Mutating an antibody Fv at the surface of a shikimate kinase

The target is shikimate kinase from Phascolarctobacterium, an enzyme that phosphorylates shikimate on the route to the aromatic amino acids. The site addressed by the antibody is a mixed polar and hydrophobic surface, formed by a short strand, nearby helices and adjoining loops. All structures and effects on binding described here are computed by a model, and none is measured.

Target sequence: MKNIVLIGMPGCGKSTFGKRMAKRLQLPFYDADTVLEEREQRTIKAFFAESEDAFRAAETRTLAYLAECDGAVIATGGGAVKRAENMELLKRGGVVVFIDRKPENIIGCIAGDARPLLAADKQKLYTLYNERIALYRRYADYTIDNNGDFGRVLHELLNIAAKLEG

Starting Fv: VH: EVQLQQSGAELVRAGSSVKMSCKASGYTFTHFHMNWVKQRPGQGLEWIGYIWIPFGWIKYNEKFKGKTTLTVDKSSSTAYMQLRSLTSEDSAVYFCARMVRFGGDDEKDYWGQGTTLTVSS VL: DIQMTQTTSSLSASLGDRVTISCRASQDIDNRLNWYQQKPDGTVSLLIYYANNLQSGVPSRFSGSGSGTDYSLTISNLEQEDIATYFCQQYSLGGRTFGGGTKLEIK

Backbone model:
Amino acid sequence: MKNIVLIGMPGCGKSTFGKRMAKRLQLPFYDADTVLEEREQRTIKAFFAESEDAFRAAETRTLAYLAECDGAVIATGGGAVKRAENMELLKRGGVVVFIDRKPENIIGCIAGDARPLLAADKQKLYTLYNERIALYRRYADYTIDNNGDFGRVLHELLNIAAKLEG
Amino acid sequence: EVQLQQSGAELVRAGSSVKMSCKASGYTFTHFHMNWVKQRPGQGLEWIGYIWIPFGWIKYNEKFKGKTTLTVDKSSSTAYMQLRSLTSEDSAVYFCARMVRFGGDDEKDYWGQGTTLTVSS
Amino acid sequence: DIQMTQTTSSLSASLGDRVTISCRASQDIDNRLNWYQQKPDGTVSLLIYYANNLQSGVPSRFSGSGSGTDYSLTISNLEQEDIATYFCQQYSLGGRTFGGGTKLEIK
């Protein structure tokens, strides 16, 4: 079975929907950032303290490993799309699904968690979205709109999985 | 529905080895970690290590390296822990557990009932 | 390895009290911290995951707080069934480390 690879902004729901999708399909679920930290025995924060290139190299190593899975749900980091190599590795045995959530809706969810955002952090989300939206769209085999109902997003994900089995 | 069924109590002599089991049911064994935890009488919980079953990755608490060997039998959905060179300090209850990694309403901890080990001198 | 310290090994409190149990990590664990309850019969249950999220089925009088290296579990309106030992546990790089535990007794 092909892997199901979730891409999108931080806070777009990749892990939330990925876990629920994987549970429904009885497939393994992997969060690439978590696998990276466990395999490397080093936090992402520590990698970035060295350099972004150090982190991106570790990310590519991790995605190369995950791409070899047979029928897994893989949630990628928000910047995985920044290296074409990552996407080439993931597409060889997988289908890429972009979960599109607008920055204003990501911000709204965080505020509902009673965690205040600084104005600079809000601007950072808009900047990231504008920088990356073309990359998400370029690499996506499917795009799902996550700016409305939770149940609709999960339903659409399960429909994509059914097409891959058929 | 998820169950972790551990092997029965053990009474063993100091200097020997013991191997205890943890049989999983109600989920796909090969998709998760299996953790092991020690608790001596009247003492706290000590994490021994895990095996990340799909990848075969094992991580030990440094205290238990050389003392403990973690293995699995994927065909029987059973995890094993072997303890060697037993001393009275090894007398404890040993748990296997599938612990949450991400949390949320759709992820739960599952613990075995524990295996009591008594090491006699 | 990351060390977890609970400096208070036992606490006595009255029914209805508000109790706070502290836990310190030897390094930043980025909120990858759980709180566990162990009842006198030996049963271990997860209460709080990711520092401050209440596990399904746990009473709302339990809450978690903190960040970085310093974390707390708070029990408001203490009840008889809360007699237990409470452990923090870090999981920041996949390995797990428990604190030494805080035994809660009711006067």
């Amino acid at each position: 079975m092909k892997n199901i690879v979730l891409i999108g902004m931080p806070g777009c729901g990749k892990s939330t929907f990925g876990k629920r999708m994987a549970k429904r399909l009885q497939l393994p679920f992997y969060d690439a950032d978590t696998v990276l930290e466990e395999r490397e025995q080093r936090t992402i924060k520590a990698f970035f303290a060295e350099s972004e290139d150090a982190f991106r190299a570790a990310e590519t190593r991790t995605l190369a490993y995950l791409a070899e899975c047979d029928g897994a749900v893989i949630a990628t980091g928000g910047g995985a799309v920044k290296r074409a190599e990552n996407m080439e590795l993931l597409k060889r045995g997988g289908v890429v699904v972009f979960i599109d959530r607008k920055p204003e809706n990501i911000i709204g969810c965080i505020a509902g968690d009673a965690r205040p955002l600084l104005a600079a952090d809000k601007q950072k989300l808009y900047t990231l979205y504008n920088e990356r939206i073309a990359l998400y769209r370029r690499y996506a085999d499917y795009t799902i709109d996550n700016n409305g109902d939770f149940g609709r997003v999960l339903h659409e994900l399960l429909n994509i999985a059914a097409k891959l089995e058929g | 529905e998820v169950q972790l069924q551990q092997s029965g109590a053990e009474l063993v002599r100091a200097g020997s080895s013991v191997k205890m089991s943890c049989k999983a049911s109600g989920y796909t064994f090969t998709h998760f970690h299996m953790n092991w935890v020690k608790q001596r009488p009247g003492q706290g919980l000590e994490w021994i290590g895990y095996i990340w079953i799909p990848f075969g990755w094992i991580k030990y608490n440094e205290k238990f390296k050389g003392k403990t060997t973690l293995t699995v039998d994927k065909s029987s959905s059973t995890a094993y822990m072997q303890l060697r060179s037993l001393t009275s300090e090894d007398s404890a209850v040993y748990f296997c557990a599938r612990m949450v990694r991400f949390g949320g309403d759709d992820e739960k901890d599952y613990w075995g009932q524990g295996t009591t080990l008594t090491v006699s001198s | 390895d990351i060390q977890m310290t609970q400096t208070t090994s036992s606490l006595s409190a009255s029914l209805g009290d508000r109790v706070t149990i502290s836990c310190r990590a030897s390094q930043d664990i980025d909120n990858r911290l759980n709180w566990y309850q162990q009842k006198p019969d030996g049963t271990v249950s997860l209460l709080i995951y990711y520092a401050n999220n209440l596990q399904s089925g746990v009473p709302s009088r339990f809450s978690g707080s903190g960040s970085g290296t310093d974390y707390s579990l708070t029990i408001s309106n203490l009840e008889q069934e809360d007699i237990a030992t409470y452990f923090c546990q870090q999981y920041s790089l996949g390995g797990r480390t428990f604190g030494g535990g805080t035994k809660l007794e009711i006067k």

Numbering is sequential along each chain. Antibody residues are marked HC (heavy chain) or LC (light chain), and unmarked residues belong to the target. Each trial is compared with the parent sequence, the best design up to that point.

The first trial combines HC W57F in CDR-H2 with LC G94S in CDR-L3, and the model rates the variant less likely to bind. HC Trp57 rests against Val35, Arg39 and Tyr65, whereas phenylalanine only grazes Glu38 and Arg39. LC Ser94 offers just a faint contact with Gln41. The smaller ring may be unable to span this patch, although the two effects cannot be separated.

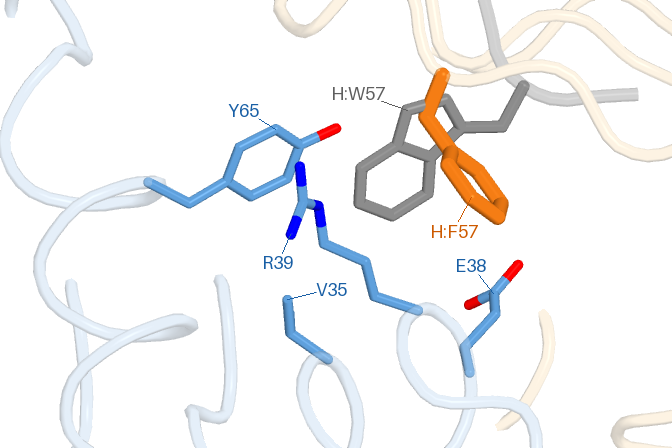
HC W57F near target Val35, Glu38, Arg39 and Tyr65, with the old side chain gray, the new one orange and target residues blue. These views use one predicted model apiece and draw its polar contacts as dashes; some don't hold up in repeat predictions, and the text doesn't count them.

With LC L93Y alone, the Fv is far less likely to bind, by the model. LC Leu93 lies against Glu37, Gln41, Arg42 and Thr43, and makes a backbone hydrogen bond to Gln41. The variant cannot be placed reliably on the target, which suggests that tyrosine is too bulky for this niche.

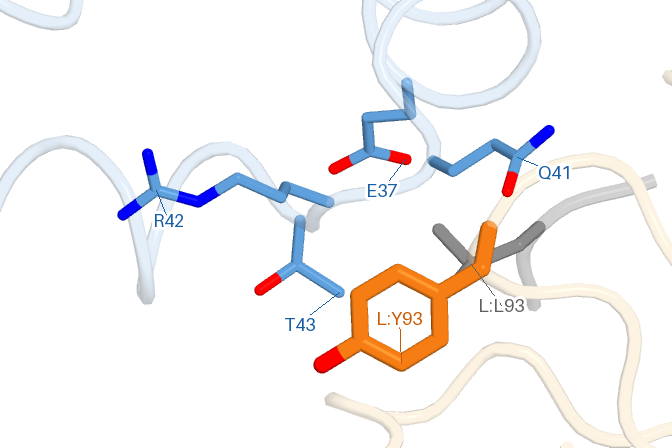
LC L93Y with target Glu37, Gln41, Arg42 and Thr43.

HC F55V together with HC F102G makes binding far less likely in the model. HC Phe55 in CDR-H2 covers Tyr30, Tyr65 and Cys69, while HC Phe102 in CDR-H3 meets Lys19, Phe29, Asp31 and Thr34. No dependable complex is predicted without the two rings, perhaps because so much contact surface disappears at once.

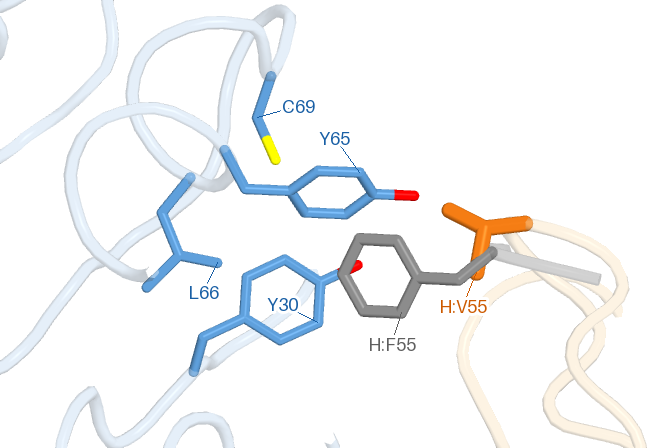
HC F55V, laid onto the earlier pose, with target Tyr30, Tyr65, Leu66 and Cys69.

Pairing HC W57F with LC L93I gives a design that the model considers less likely to bind. HC Phe57 retains only Arg39. LC Ile93 still reaches Glu37, Gln41 and Thr43, but loses Arg42 and the backbone hydrogen bond as the Fv shifts. Either loss could contribute.

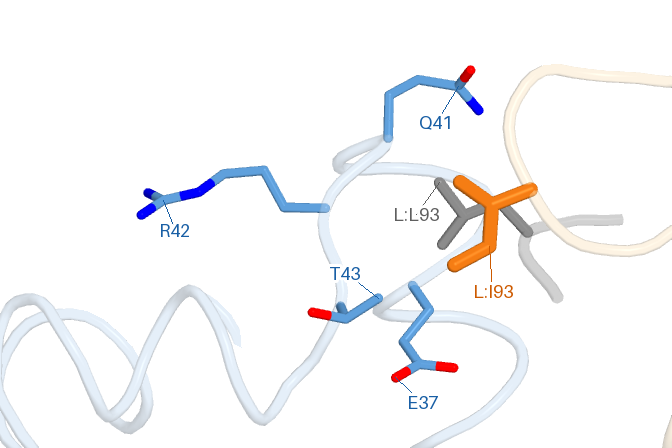
LC L93I with target Glu37, Gln41, Arg42 and Thr43.

The next trial introduces HC F102E, and the predicted likelihood of binding rises greatly. Glutamate gives up the ring's contacts with Phe29 and Asp31, keeps Lys19 and Thr34, and adds a hydrogen bond to Thr34. Elsewhere, HC Tyr50 gains a hydrogen bond to Glu38 and HC Pro54 settles against Tyr30. This largely polar patch apparently suits a hydrogen-bond acceptor better than a hydrophobic ring. The variant becomes the parent sequence.

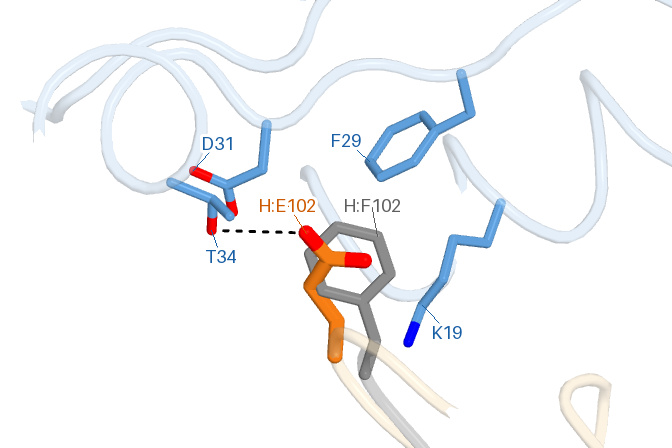
HC F102E with target Lys19, Phe29, Asp31 and Thr34.

Adding HC H33Q in CDR-H1 and LC G95S in CDR-L3 makes the Fv more likely to bind, by the model. HC His33 only brushes Glu38, but the flexible glutamine forms a hydrogen bond to it, and LC Ser95 lightly touches Gln41. HC Asp105 gains contact with Lys19 and Phe29, although HC Arg101 loses its salt bridge to Glu38 and HC Glu102 nears the like-charged Glu37. The new hydrogen bond is a plausible but unproven source of the gain. Both mutations enter the parent sequence.

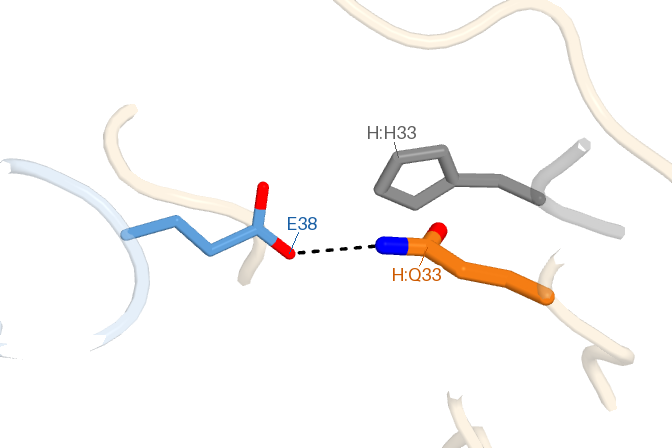
HC H33Q with target Glu38.

HC G103M, in CDR-H3, leaves the design less likely to bind in the model. The glycine skims Lys19, Phe29, Tyr30, Asp31 and Thr34. With methionine, the backbone hydrogen-bonds to Lys19 and HC Arg101 regains its salt bridge, but HC Asp105 leaves Lys19 and Phe29. A long side chain seems to change how the loop lies against the target.

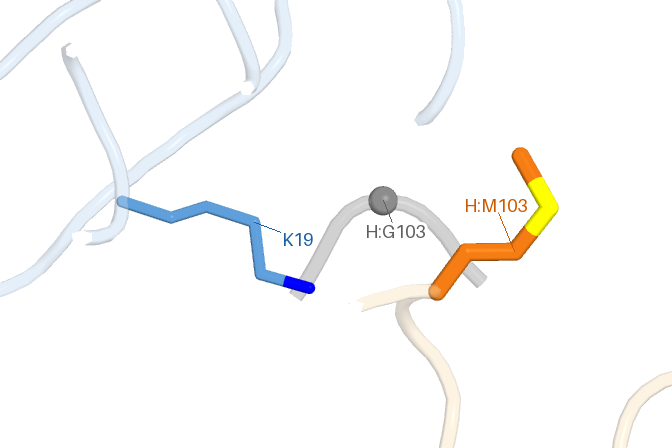
HC G103M with target Lys19, the old binder laid onto the new pose.

The model also judges HC G103Y with HC G104H less likely to bind. Both glycines lie lightly against the target. HC His104 now presses on Lys19, but HC Tyr103 finds no lasting partner, and HC Asp105 again loses its contacts. The loop may depend on the compactness or flexibility of glycine.

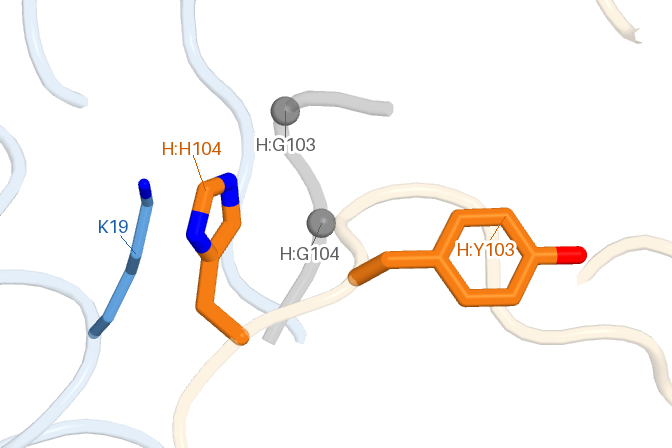
HC G103Y and G104H with target Lys19.

When HC H31K in CDR-H1 accompanies HC G103L, binding is predicted to be less likely. HC His31 contacts Leu27 and Pro28, whereas lysine keeps only Pro28. HC Leu103 makes the same backbone bond to Lys19 as methionine, while HC Glu102 loses its packing against Thr34. Both loops thus give up some contact, and neither mutation can be singled out.

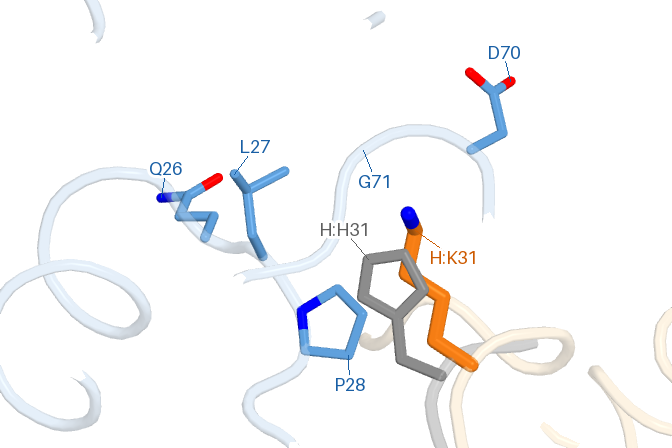
HC H31K with target Gln26, Leu27, Pro28, Asp70 and Gly71.

Combining HC D105H and LC L93G produces an Fv that is far less likely to bind, by the model. HC His105 lacks the aspartate's contacts with Lys19 and Phe29, and removes a negative charge near the lysine. LC Gly93 only grazes Glu38 and Gln41, losing the leucine's packing and backbone hydrogen bond. Weakening two separate parts of the interface may explain the size of the drop.

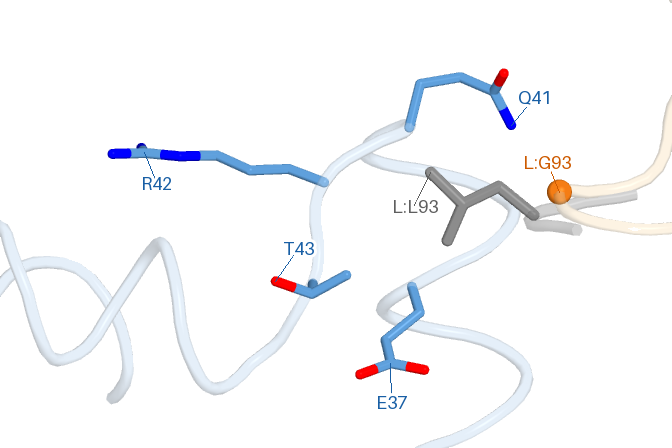
LC L93G with target Glu37, Gln41, Arg42 and Thr43.

HC Y50F in CDR-H2, with the reversion LC S95G, lowers the modelled likelihood of binding. Phenylalanine lacks the hydroxyl through which HC Tyr50 bonds to Glu38, and the bond from HC Gln33 disappears too. LC Gly95 gives up only a faint touch on Gln41. The return of the HC Arg101 salt bridge does not appear to compensate for the missing hydrogen bonds.

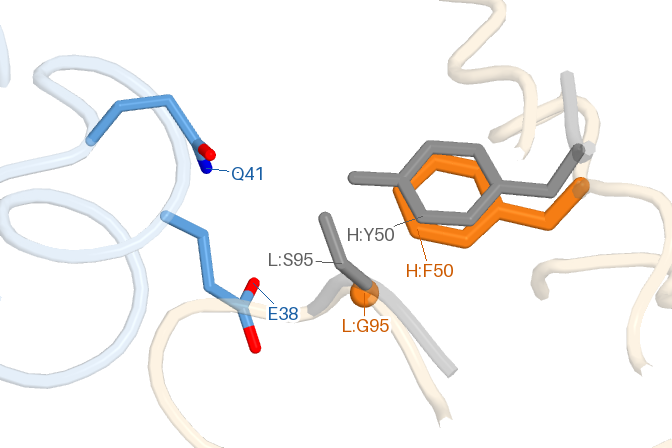
HC Y50F and LC S95G with target Glu38 and Gln41.

On its own, HC H31M is less likely to bind than the parent sequence, according to the model. Methionine keeps Pro28 and gains a backbone hydrogen bond to Tyr30 but, like lysine, loses Leu27. The flat histidine ring may fit this loop better than a flexible chain.

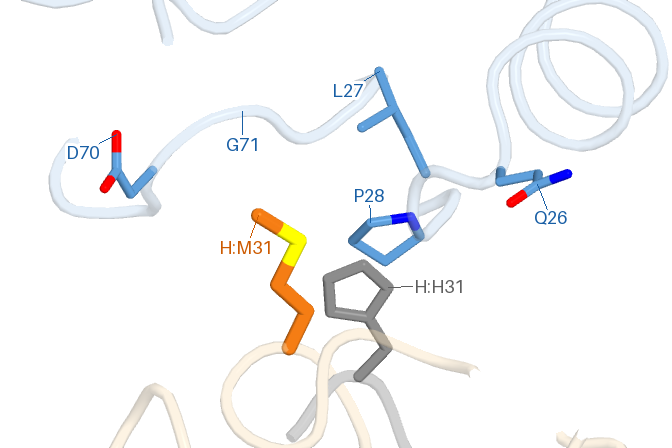
HC H31M with target Gln26, Leu27, Pro28, Asp70 and Gly71.

For HC Y50V with HC R101S, the model finds binding less likely. Valine cannot reproduce the tyrosine's bond to Glu38, and serine loses the hydrogen bond that HC Arg101 in CDR-H3 makes to the Phe29 backbone. The Fv moves, HC Gln33 releases Glu38, and HC Trp52 bonds to it while leaving Tyr30 and Val35. Both new side chains are probably too short to reach the original partners.

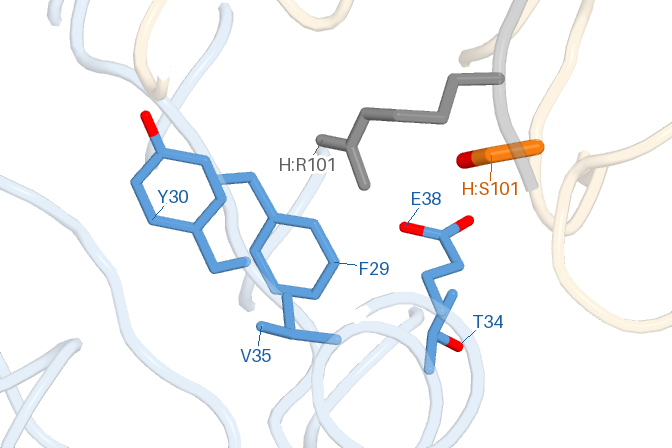
HC R101S with target Phe29, Tyr30, Thr34, Val35 and Glu38.

A trial of HC Y50F with HC F55Y yields a variant far less likely to bind, by the model. The HC Tyr50 bond to Glu38 is again lost. HC Tyr55 keeps Tyr30 and Cys69 and exchanges Leu66 for Tyr65, while HC Trp57 loses Val35 and Tyr65. A hydroxyl may be unwelcome in this hydrophobic patch, but the contacts do not fully explain so large a decline.

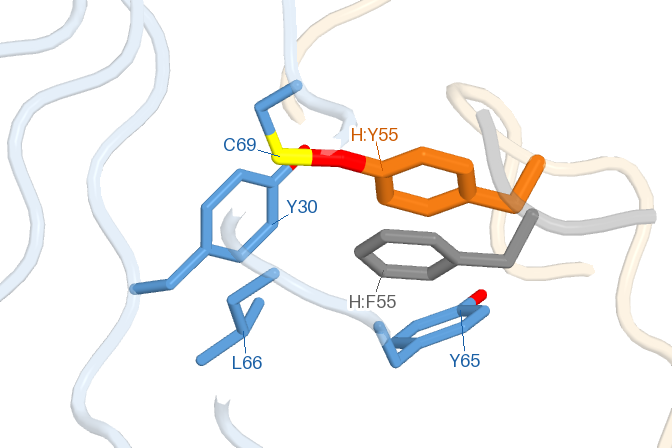
HC F55Y with target Tyr30, Tyr65, Leu66 and Cys69.

With LC S92I and LC L93V, both in CDR-L3, the model rates the Fv more likely to bind. Isoleucine reaches Thr43, where serine has no stable contact. Valine preserves the leucine's contacts with Glu37, Gln41 and Arg42, keeps the backbone hydrogen bond and also meets Thr43. The Fv shifts, bringing HC Phe55 onto Val35 and Tyr65 and HC Glu102 away from Glu37. The pair may seat the whole interface better, and both are carried into the parent sequence.

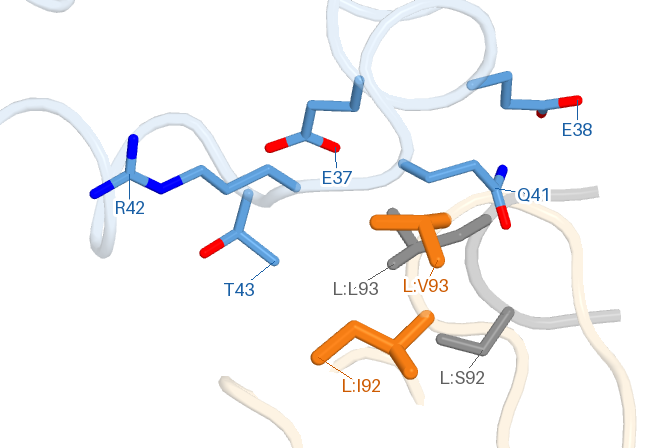
LC S92I and L93V with target Glu37, Glu38, Gln41, Arg42 and Thr43.

HC Y50L with HC G103A is less likely to bind, by the model. Alanine retains the backbone bond to Lys19 that HC Gly103 now makes, but leucine cannot bond to Glu38 as the tyrosine does, and HC Phe55 loses Val35 and Leu66. The missing hydroxyl is a reasonable explanation, though the added methyl group may also matter.

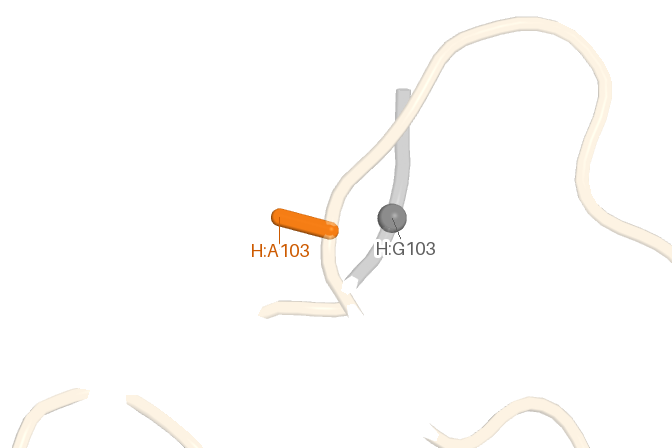
HC G103A, with no target residue close enough to be drawn.

Introducing HC F55I and LC G94R makes predicted binding far less likely. HC Phe55 now contacts Tyr30, Val35, Tyr65 and Leu66, and LC Gly94 just touches Glu38. The variant has no reliable modelled complex, so the cause is uncertain. Isoleucine may cover the patch poorly, or arginine may lack room despite its complementary charge.

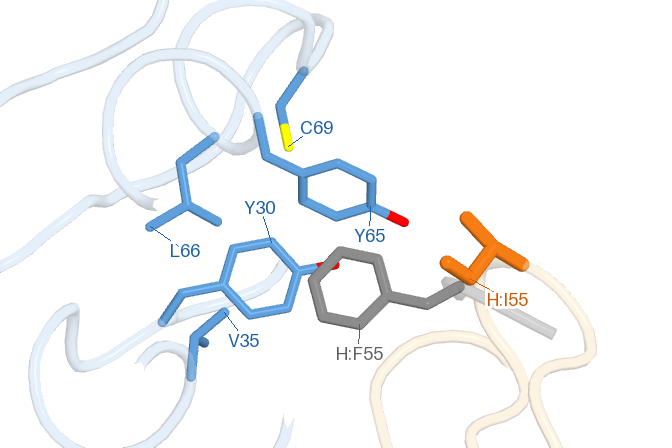
HC F55I, laid onto the earlier pose, with target Tyr30, Val35, Tyr65, Leu66 and Cys69.

The best design overall carries HC H33Q and F102E with LC S92I, L93V and G95S. By the model, it is far more likely to bind than the starting Fv, and its interface is predicted with confidence.

Final Fv: VH: EVQLQQSGAELVRAGSSVKMSCKASGYTFTHFQMNWVKQRPGQGLEWIGYIWIPFGWIKYNEKFKGKTTLTVDKSSSTAYMQLRSLTSEDSAVYFCARMVREGGDDEKDYWGQGTTLTVSS VL: DIQMTQTTSSLSASLGDRVTISCRASQDIDNRLNWYQQKPDGTVSLLIYYANNLQSGVPSRFSGSGSGTDYSLTISNLEQEDIATYFCQQYIVGSRTFGGGTKLEIK

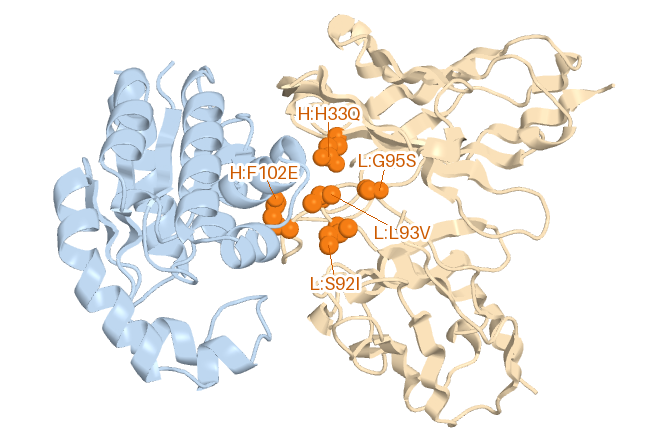
The final complex, with the target pale blue, the binder pale orange and side chains that differ from the start as orange spheres.

The predictions favor aromatic cover over the target's Tyr30, Val35, Tyr65 and Leu66, supplied by HC Trp52, Phe55 and Trp57, with HC His31 against Leu27 and Pro28. At Glu38 they favor hydrogen-bond donors, HC Gln33 and Tyr50, alongside the HC Arg101 salt bridge. Near Lys19, Arg20 and Thr34 they favor an acidic CDR-H3, in which HC Glu102 brings the clearest single gain and HC Asp106 and Glu107 also form salt bridges. The loop from Gln41 to Thr43 appears to suit modest aliphatic side chains, LC Ile92 and Val93, with the backbone bond to Gln41 intact.

The predictions argue against tyrosine at LC 93, a long side chain at HC 103 and methionine at HC 31. They also discourage removing the HC Tyr50 hydroxyl, replacing HC Phe55, shrinking HC Trp57 or leaving only glycine at LC 93, although these changes are tested only in combination with others.